User: The surface this antibody Fv covers is a helical stretch of a MerR family transcriptional regulator from Selenomonadaceae.

Target: MHEELLDAGCSPACQAEYDALPDDAARLCYLKRHRRRLVDELHRQQEKLSCLDYMIFELEQRGKGRDIV

Starting design: VH: EVQLVQSGAEVKKPGESLKISCKGSGYFFTLHYIGWVRQMPGKGLEWMGYIYPGDSEIRYSEKFKVQVTISADKSISTAYLQWSSLKASDTAMYYCARAHRYQGEPEIFRVWGQGTLVTVSS VL: DIVMTQTPLSLSVTPGQPASISCRSSQSVQDDYAVDLLHWYLQKPGQSPQLLIYEADFRESGVPDRFSGSGSGTDFTLKISRVEAEDVGVYYCMQNLNGRITFGQGTKVEIK

Predicted structure:
């Protein structure tokens, strides 16, 4: 079962915390919090890409005029 | 810096048309939702609708879908909210806000414009 | 539309004392993963709304830990453990299940 947790980005420390929880309700809560962490990371990467693409677009528009502010 | 900058305050008369704007900067405009929120004087927040500029998907609140038009011009990174014929009851503050797209829907509106005050009086 | 009902609509709180705001939805705001799509915003006087809590109990970055959210399904609570002067404003709950958004009526918090 720990292979599934590893595939979901749950480190050995994360797996140990999961295994130490007293019941399935606590484990579910833990997995939901891990899910939120992964979604927040996804959004951070999306934001970085969005900002990078904006910078690429700006430089391409200025490349014709060679204007770097 | 990711910003939403809205057009300036408007003073209009009933029956006039109006188009207010929300310009996104510092990010790739077509990859995020822009939503519109109304706040009548002394009242709470009301969602009006949102647009995903990447594919022009628009969703309106049932209350507003025949009252306003939401659109975007992705060539200038700008979303719009417009009325064909203003009423005095349209007097309000209008906010735009940006959300990440997750599983085909806006997730959480985290970045907000400064608001556009629209006053409609004779 | 899912109706969001906040209680109370107005609070007057002595500085340093706790405050609690309830938000109840007309139907469950849980998605297919049983995640509560319920969020809390604060609008300070003269300002745009700002996110405080998302998905019922996650605190947004930069929000003080005196703010906490709880609840599930249809019943949600925002708590401020010790109200400070900078906490004055109107608090809104908001749900976004199935891409349709509704706000609560707002709860005005004042210092007395």
């Amino acid at each position: 079962m720990h292979e599934e947790l590893l595939d979901a980005g749950c480190s050995p420390a994360c797996q140990a915390e999961y295994d130490a929880l007293p019941d399935d309700a606590a484990r579910l809560c833990y997995l939901k919090r891990h899910r939120r962490r992964l979604v927040d990371e996804l959004h951070r990467q999306q934001e970085k890409l969005s900002c990078l693409d904006y910078m690429i677009f700006e430089l391409e528009q200025r490349g014709k005029g060679r204007d770097i502010v | 810096e990711v910003q939403l900058v809205q057009s300036g305050a408007e003073v209009k008369k009933p029956g006039e048309s109006l188009k207010i704007s929300c310009k996104g900067s510092g990010y790739f405009f077509t990859l995020h939702y822009i939503g519109w929120v109304r706040q009548m004087p002394g009242k709470g927040l009301e969602w009006m609708g949102y647009i995903y500029p990447g594919d022009s998907e628009i969703r309106y609140s049932e209350k507003f879908k025949v009252q306003v038009t939401i659109s975007a011009d992705k060539s200038i990174s700008t979303a719009y909210l417009q009325w064909s014929s203003l009423k005095a009851s349209d007097t309000a503050m209008y906010y735009c806000a940006r959300a990440h797209r997750y599983q085909g829907e806006p997730e959480i509106f985290r970045v907000w414009g400064q608001g556009t005050l629209v006053t409609v009086s004779s | 539309d899912i109706v969001m009902t906040q209680t109370p609509l107005s609070l007057s709180v002595t500085p340093g004392q706790p405050a609690s705001i309830s938000c109840r939805s007309s139907q469950s705001v849980q998605d297919d993963y049983a995640v509560d799509l319920l969020h809390w915003y604060l609008q300070k006087p003269g300002q745009s709304p700002q996110l405080l809590i998302y998905e019922a109990d996650f605190r947004e970055s930069g929000v003080p830990d005196r703010f906490s959210g709880s609840g599930s399904g249809t019943d949600f609570t925002l708590k401020i453990s010790r109200v400070e002067a900078e906490d004055v404003g109107v608090y809104y709950c908001m749900q976004n299940l199935n891409g349709r958004i509704t706000f609560g009526q707002g709860t005005k918090v004042e210092i007395k």

What is that surface like?

Reply: It runs from a basic patch at Lys32, Arg33, Arg35 and Arg36, through Asp40, His43 and Glu47, to Ser50, Asp53, Tyr54 and Phe57. Numbering is sequential along each chain and follows no antibody scheme. All structures and binding outcomes here are computed, and none has been measured.

User: What does light-chain Glu55Met do to the interaction?

Reply: It is predicted to loosen it. This CDR-L2 glutamate lies against target Arg36 and forms a salt bridge with it. The candidate cannot be placed reliably, but methionine has no charge to pair with arginine, which probably explains the loss. The starting sequence remains the working design.

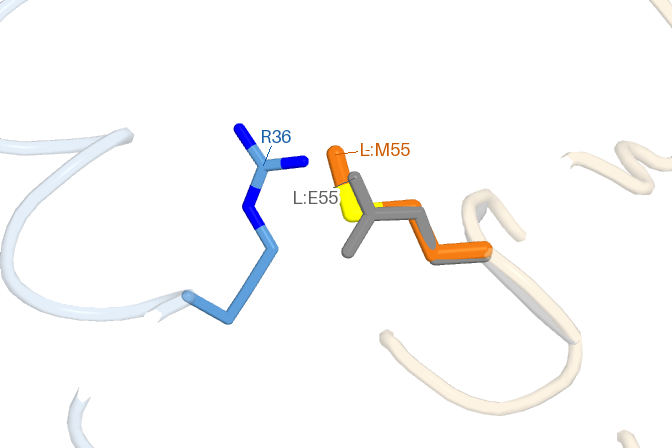
Light-chain Glu55Met is overlaid on the earlier pose, with the old side chain gray, the new one orange and target Arg36 blue. Each close-up shows one of several predicted models, with close polar atoms joined by dashes; the description keeps to bonds found in a majority of the models.

User: Do heavy-chain Phe28Tyr and Arg101Gln with light-chain Tyr54Trp improve binding?

Reply: No, predicted binding is worse. Heavy-chain Phe28 rests on target Ser50 and Asp53, while heavy-chain Arg101 only grazes the helix. Light-chain Tyr54, a framework residue, touches target Arg36 and hydrogen-bonds to Asp40. With no dependable model of the new complex, no single change can be blamed.

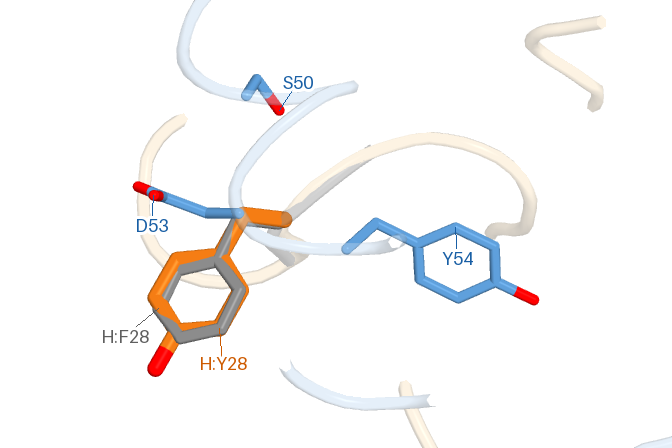
Heavy-chain Phe28Tyr appears beside target Ser50, Asp53 and Tyr54.

User: Does heavy-chain His32Tyr leave affinity intact?

Reply: Predicted affinity actually increases. The CDR-H1 histidine hydrogen-bonds to target Ser50, whereas tyrosine lies against Gln46 and Ser50 and hydrogen-bonds to Glu47. The longer aromatic side chain seems to cover more helix while bringing its hydroxyl to the carboxylate. Heavy-chain His100 also gains contact with target Gln46 and a hydrogen bond to the His43 backbone. The change enters the working design.

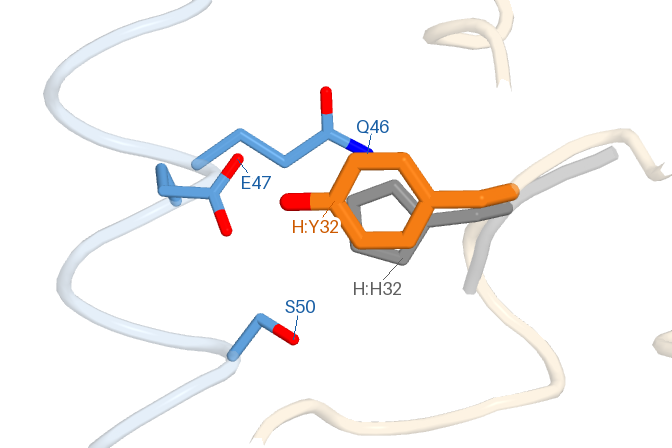
Heavy-chain His32Tyr is shown with target Gln46, Glu47 and Ser50.

User: Would heavy-chain Ile108Arg tighten or loosen the grip?

Reply: Loosen it, by prediction. This CDR-H3 isoleucine just brushes target Arg36. A positive charge there might be unwelcome in the present surroundings, but the pose is too uncertain to show a cause.

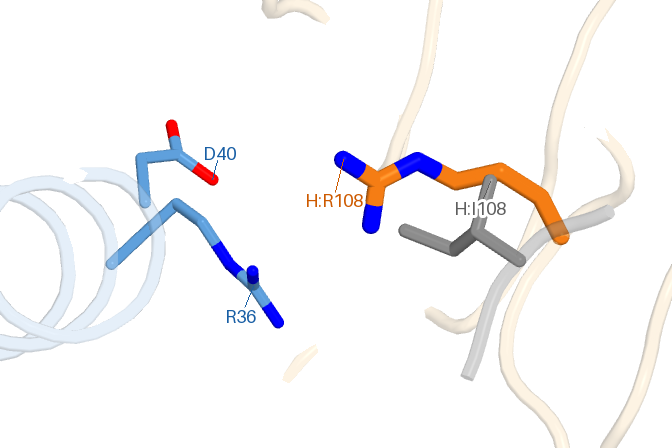
Heavy-chain Ile108Arg is drawn with target Arg36 and Asp40.

User: What would you anticipate from heavy-chain Tyr32Gly, Arg98Ser and Tyr102Phe together?

Reply: A large decline in predicted binding. Glycine removes the ring lying on target Gln46 and Ser50, serine cannot keep the salt bridge to Glu47, and phenylalanine lacks the hydroxyl that bonds to Arg35. Any of these could matter, and no trustworthy pose emerges.

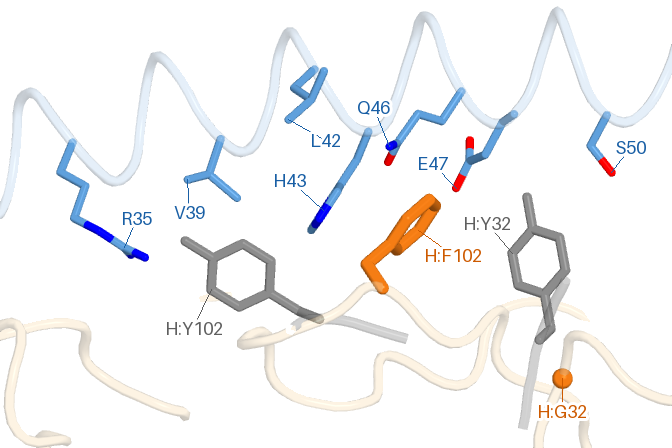
Heavy-chain Tyr102Phe and Tyr32Gly appear along the target helix from Arg35 to Ser50.

User: What does heavy-chain Tyr32Asn alone do?

Reply: It greatly loosens the predicted interaction. Its placement is unresolved, but asparagine is probably too short to cover target Gln46 and Ser50 and reach Glu47 as tyrosine does. Hydrogen-bonding ability alone seems insufficient here.

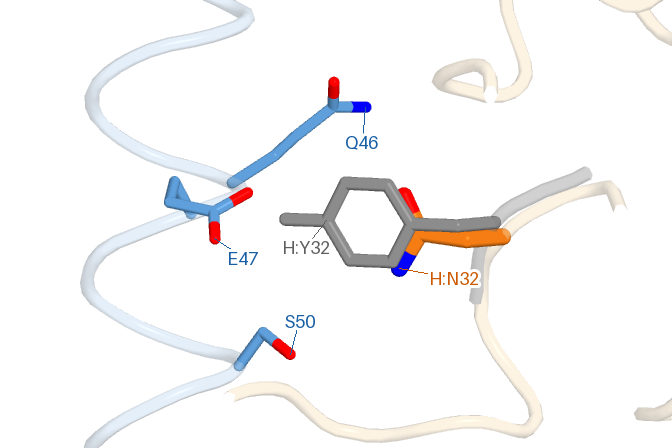
Heavy-chain Tyr32Asn is shown with target Gln46, Glu47 and Ser50.

User: Does light-chain Phe58Glu improve binding?

Reply: No, computed binding worsens. The CDR-L2 phenylalanine lies against target Arg33 and Arg36. An acid might seem a natural partner, but arginines also pack well on aromatic rings. Losing that surface may outweigh the added charge, though there is no reliable structure to check.

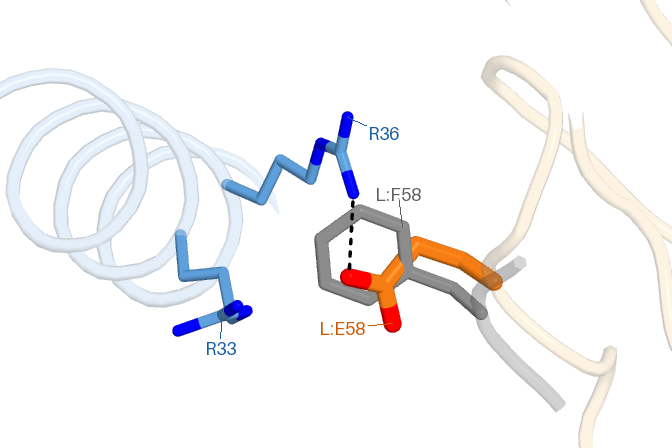
Light-chain Phe58Glu appears beside target Arg33 and Arg36.

User: Does heavy-chain Glu107Gln leave affinity intact?

Reply: No, predicted affinity drops. This CDR-H3 glutamate forms a salt bridge with target Arg36 and both touches and hydrogen-bonds to His43. Glutamine is similar in shape but neutral, suggesting that the charge helps in this design. Its own contacts are uncertain.

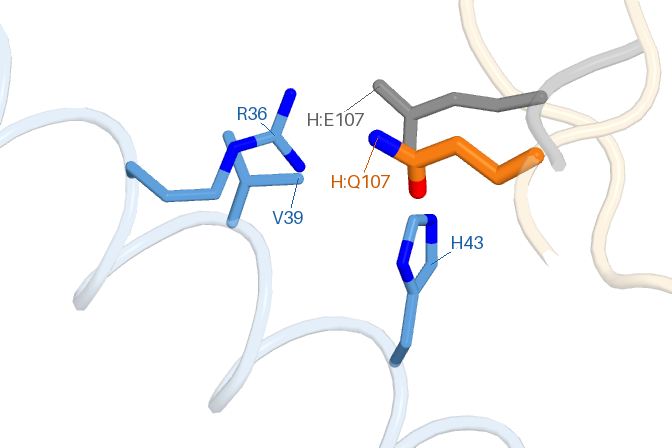
Heavy-chain Glu107Gln is drawn with target Arg36, Val39 and His43.

User: Would heavy-chain Gly26Val with light-chain Tyr33Trp and Tyr54Trp tighten or loosen the grip?

Reply: They are expected to loosen it. The glycine skims target Cys51 and Tyr54. Light-chain Tyr33 rests on target Arg35, and light-chain Tyr54 hydrogen-bonds to target Asp40. Added bulk or the lost hydroxyl near Asp40 could be responsible, but the candidate has no clear binding geometry.

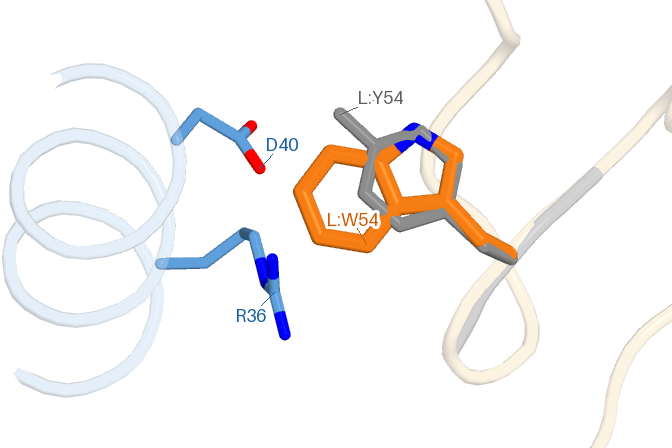
Light-chain Tyr54Trp is overlaid on the earlier pose beside target Arg36 and Asp40.

User: What would you anticipate from heavy-chain Gln103Glu with light-chain Tyr33Trp?

Reply: A decline in modelled binding. The glutamine hardly reaches target Arg35, and glutamate finds no lasting partner despite its charge. Tryptophan rests on Arg35 just as tyrosine does. Elsewhere, heavy-chain Phe28, His100 and Tyr102 lose packing against target Ser50, Gln46 and Leu42 respectively, suggesting a wider disturbance of the fit.

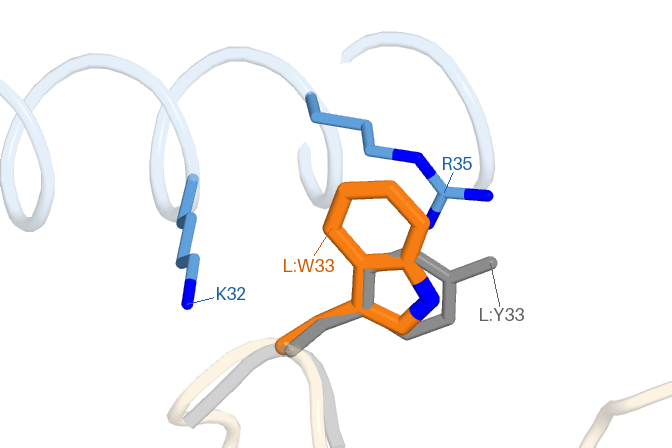
Light-chain Tyr33Trp appears with target Lys32 and Arg35, with the old binder overlaid on the new pose.

User: What do heavy-chain Gly26Met and Leu31Tyr do to the interaction?

Reply: They are predicted to tighten it greatly. Methionine settles against target Tyr54, which glycine scarcely touches. Leucine offers a backbone hydrogen bond to target Gln46, whereas tyrosine spreads over Leu49, Ser50 and Asp53 and hydrogen-bonds to Asp53. Both CDR-H1 changes plausibly bury more surface, and their shares cannot be separated. Both join the working design.

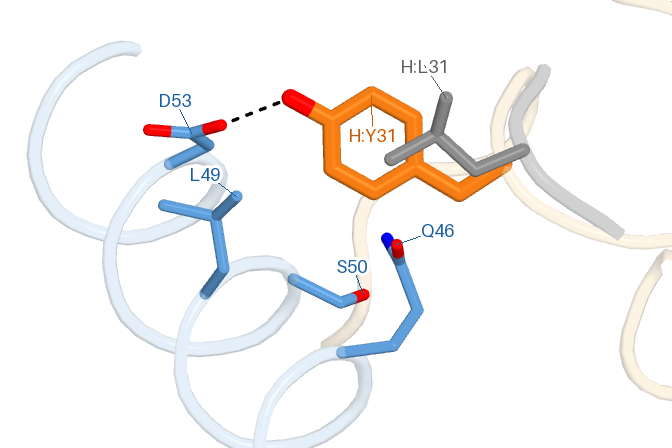
Heavy-chain Leu31Tyr is shown with target Gln46, Leu49, Ser50 and Asp53.

User: Do heavy-chain Phe28Glu and Glu107Phe with light-chain Glu55Gln improve binding?

Reply: No, predicted binding is far worse. Heavy-chain Glu28 still holds target Ser50 but loses the packing on Asp53, whose charge it shares. Heavy-chain Phe107 touches target His43 without the hydrogen bond or the salt bridge to Arg36. Light-chain Gln55 trades its salt bridge to Arg36 for a hydrogen bond. Poorer charge matching probably contributes.

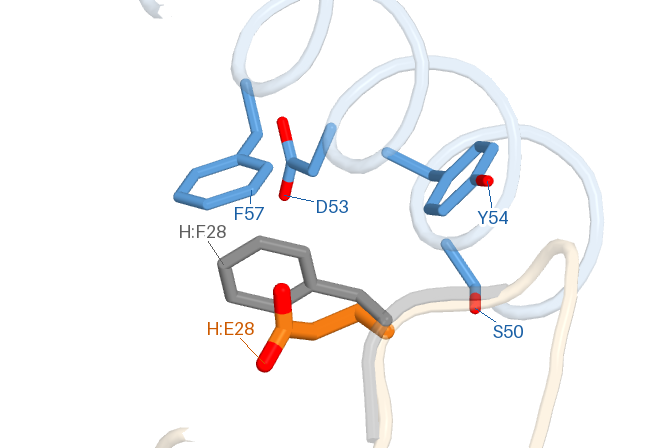
Heavy-chain Phe28Glu is drawn with target Ser50, Asp53, Tyr54 and Phe57.

User: Does heavy-chain His100Tyr leave affinity intact?

Reply: Yes, computed affinity is about the same. Both CDR-H3 rings lie on target His43. Tyrosine gives up the hydrogen bond to that residue's backbone and the contact with Gln46, but bonds to Glu47, apparently an even exchange. The working design keeps histidine.

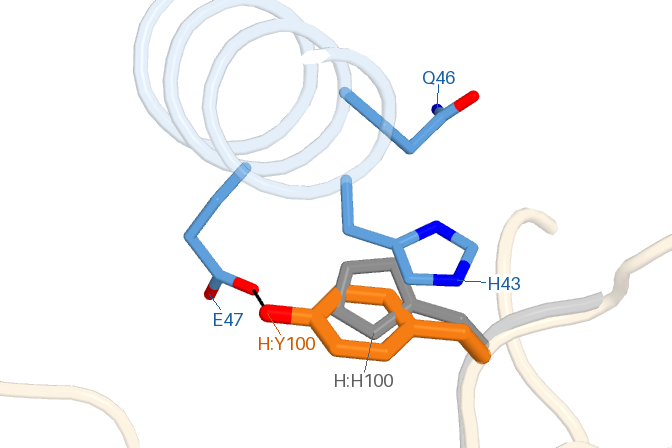
Heavy-chain His100Tyr appears beside target His43, Gln46 and Glu47.

User: Would heavy-chain Tyr31Phe with light-chain Asp57Lys tighten or loosen the grip?

Reply: Loosen it greatly, by prediction. Phenylalanine stays on target Leu49 and Ser50 and makes a backbone hydrogen bond to Gln46, but loses hold of Asp53. In CDR-L2, lysine replaces a salt bridge to target Arg33 with a nearby positive charge, which likely repels it.

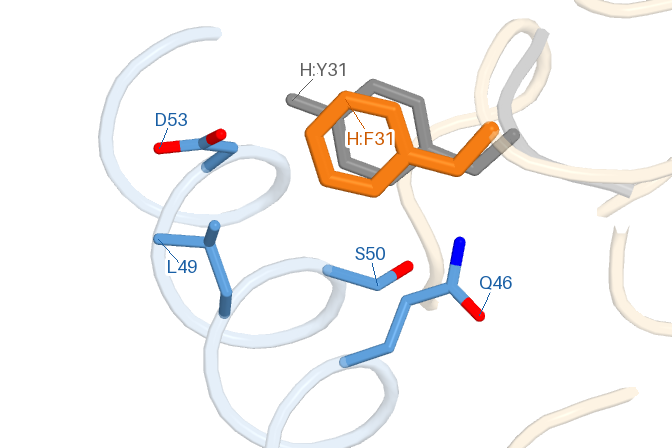
Heavy-chain Tyr31Phe is shown with target Gln46, Leu49, Ser50 and Asp53.

User: What would you anticipate from heavy-chain Tyr31Phe with light-chain Ala34Gly and Arg100Ser?

Reply: A decline in predicted binding. Phenylalanine again loses the hydrogen bond and packing with target Asp53. Before and after, light-chain position 34 only grazes target Lys32, and light-chain position 100 has no stable target contact. The missing hydroxyl is the likeliest cause, although this candidate does not isolate it.

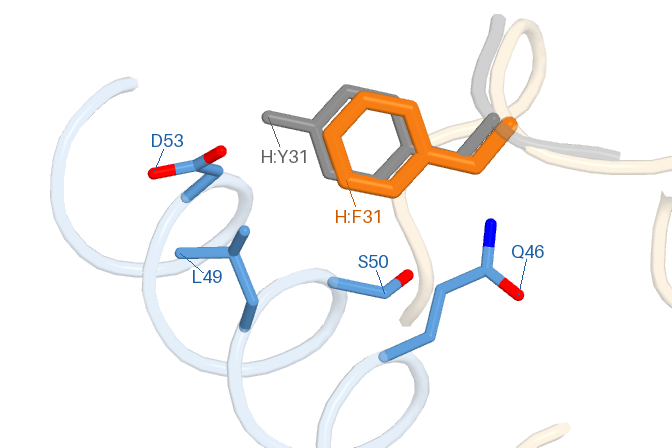
Heavy-chain Tyr31Phe is drawn beside target Gln46, Leu49, Ser50 and Asp53.

User: What do heavy-chain Arg98Phe, Tyr102Arg and Glu107Asp do?

Reply: They greatly loosen the modelled interaction. Phenylalanine forfeits the salt bridge to target Glu47. The tyrosine bonds to target Arg35 and covers Val39, Leu42 and His43, while its arginine replacement keeps only Val39 and sits near the like charges of Arg35 and Arg36. Aspartate preserves the glutamate's contacts. Gains elsewhere, including a salt bridge from heavy-chain Arg110 to target Asp40, apparently cannot compensate, and CDR-H1 loses contacts too.

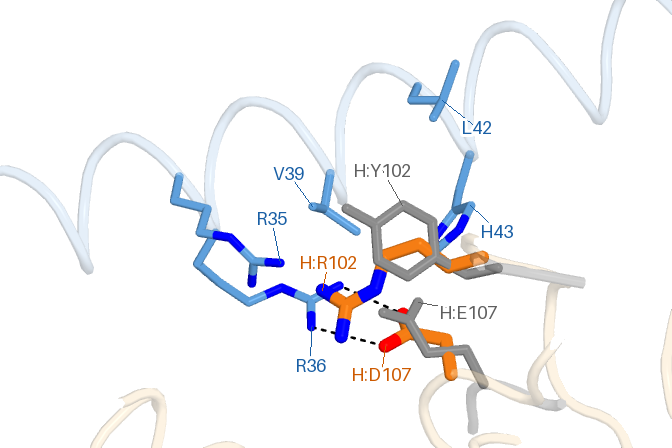
Heavy-chain Tyr102Arg and Glu107Asp appear with target Arg35, Arg36, Val39, Leu42 and His43.

User: Do heavy-chain His100Tyr and Ile108Arg with light-chain Val35Thr improve binding?

Reply: Yes, predicted binding improves, and the working design takes all three. Tyrosine lies on target His43 and Glu47, giving up histidine's backbone bond and Gln46 contact. Arginine forms a salt bridge with target Asp40, where isoleucine merely brushes Arg36. The CDR-L1 threonine meets target Arg36, where valine has no steady contact.

Heavy-chain Arg110 also leaves target Arg36 to pair with Glu47, while heavy-chain Glu107 loses its bridge to Arg36. Alone, His100Tyr is neutral and Ile108Arg harms an earlier design, so the benefit seems to depend on context.

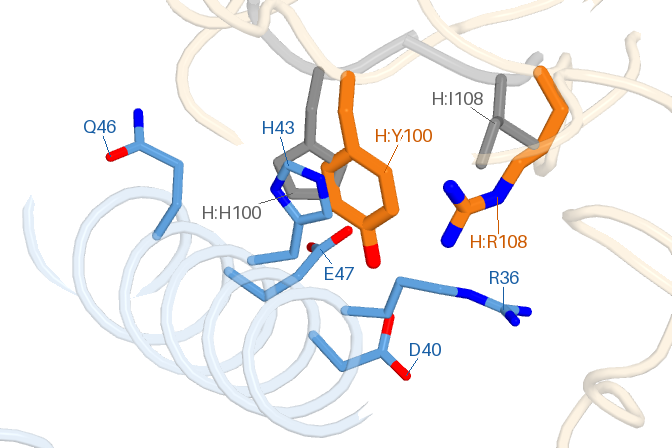
Heavy-chain His100Tyr and Ile108Arg are shown with target Arg36, Asp40, His43, Gln46 and Glu47.

User: Which design comes out best overall?

Reply: The one carrying heavy-chain Gly26Met, Leu31Tyr, His32Tyr, His100Tyr and Ile108Arg with light-chain Val35Thr. It is predicted to bind far better than the start, with a confidently modelled interface.

Final design: VH: EVQLVQSGAEVKKPGESLKISCKGSMYFFTYYYIGWVRQMPGKGLEWMGYIYPGDSEIRYSEKFKVQVTISADKSISTAYLQWSSLKASDTAMYYCARAYRYQGEPERFRVWGQGTLVTVSS VL: DIVMTQTPLSLSVTPGQPASISCRSSQSVQDDYATDLLHWYLQKPGQSPQLLIYEADFRESGVPDRFSGSGSGTDFTLKISRVEAEDVGVYYCMQNLNGRITFGQGTKVEIK

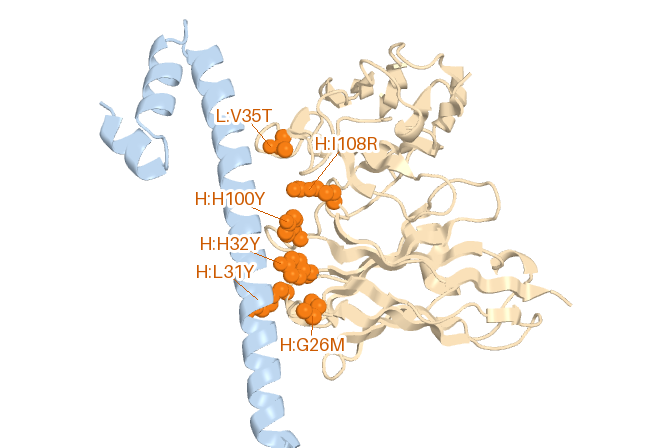
The final complex shows the target in pale blue and the binder in pale orange, with changed side chains as orange spheres.

User: What does this target want from a binder?

Reply: The predictions favor large side chains over the stretch from target Glu47 to Phe57: heavy-chain Met26 and Phe28 for packing, and Tyr31 and Tyr32 with hydroxyls that reach target Asp53 and Glu47. In the middle, they favor heavy-chain rings at 100 and 102 and Glu107 around target His43. Heavy-chain arginines at 98 and 110 pair with target Glu47, and one at 108 can reach Asp40, given suitable neighbours.

At the basic end, they favor acids and rings together: light-chain Glu55, Asp57 and Phe58 around target Arg33 and Arg36. Light-chain Tyr33, Thr35 and Tyr54 meet target Arg35, Arg36 and Asp40 respectively.

They disfavor shrinking heavy-chain Tyr32, neutralizing the acids facing target Arg36, or trading light-chain Phe58 for an acid. Less certainly, since the evidence comes from combined changes, they argue against removing the heavy-chain Tyr31 hydroxyl, putting tryptophan at light-chain 33 or 54, or facing the target's arginines with positive charge at light-chain 57 or heavy-chain 102.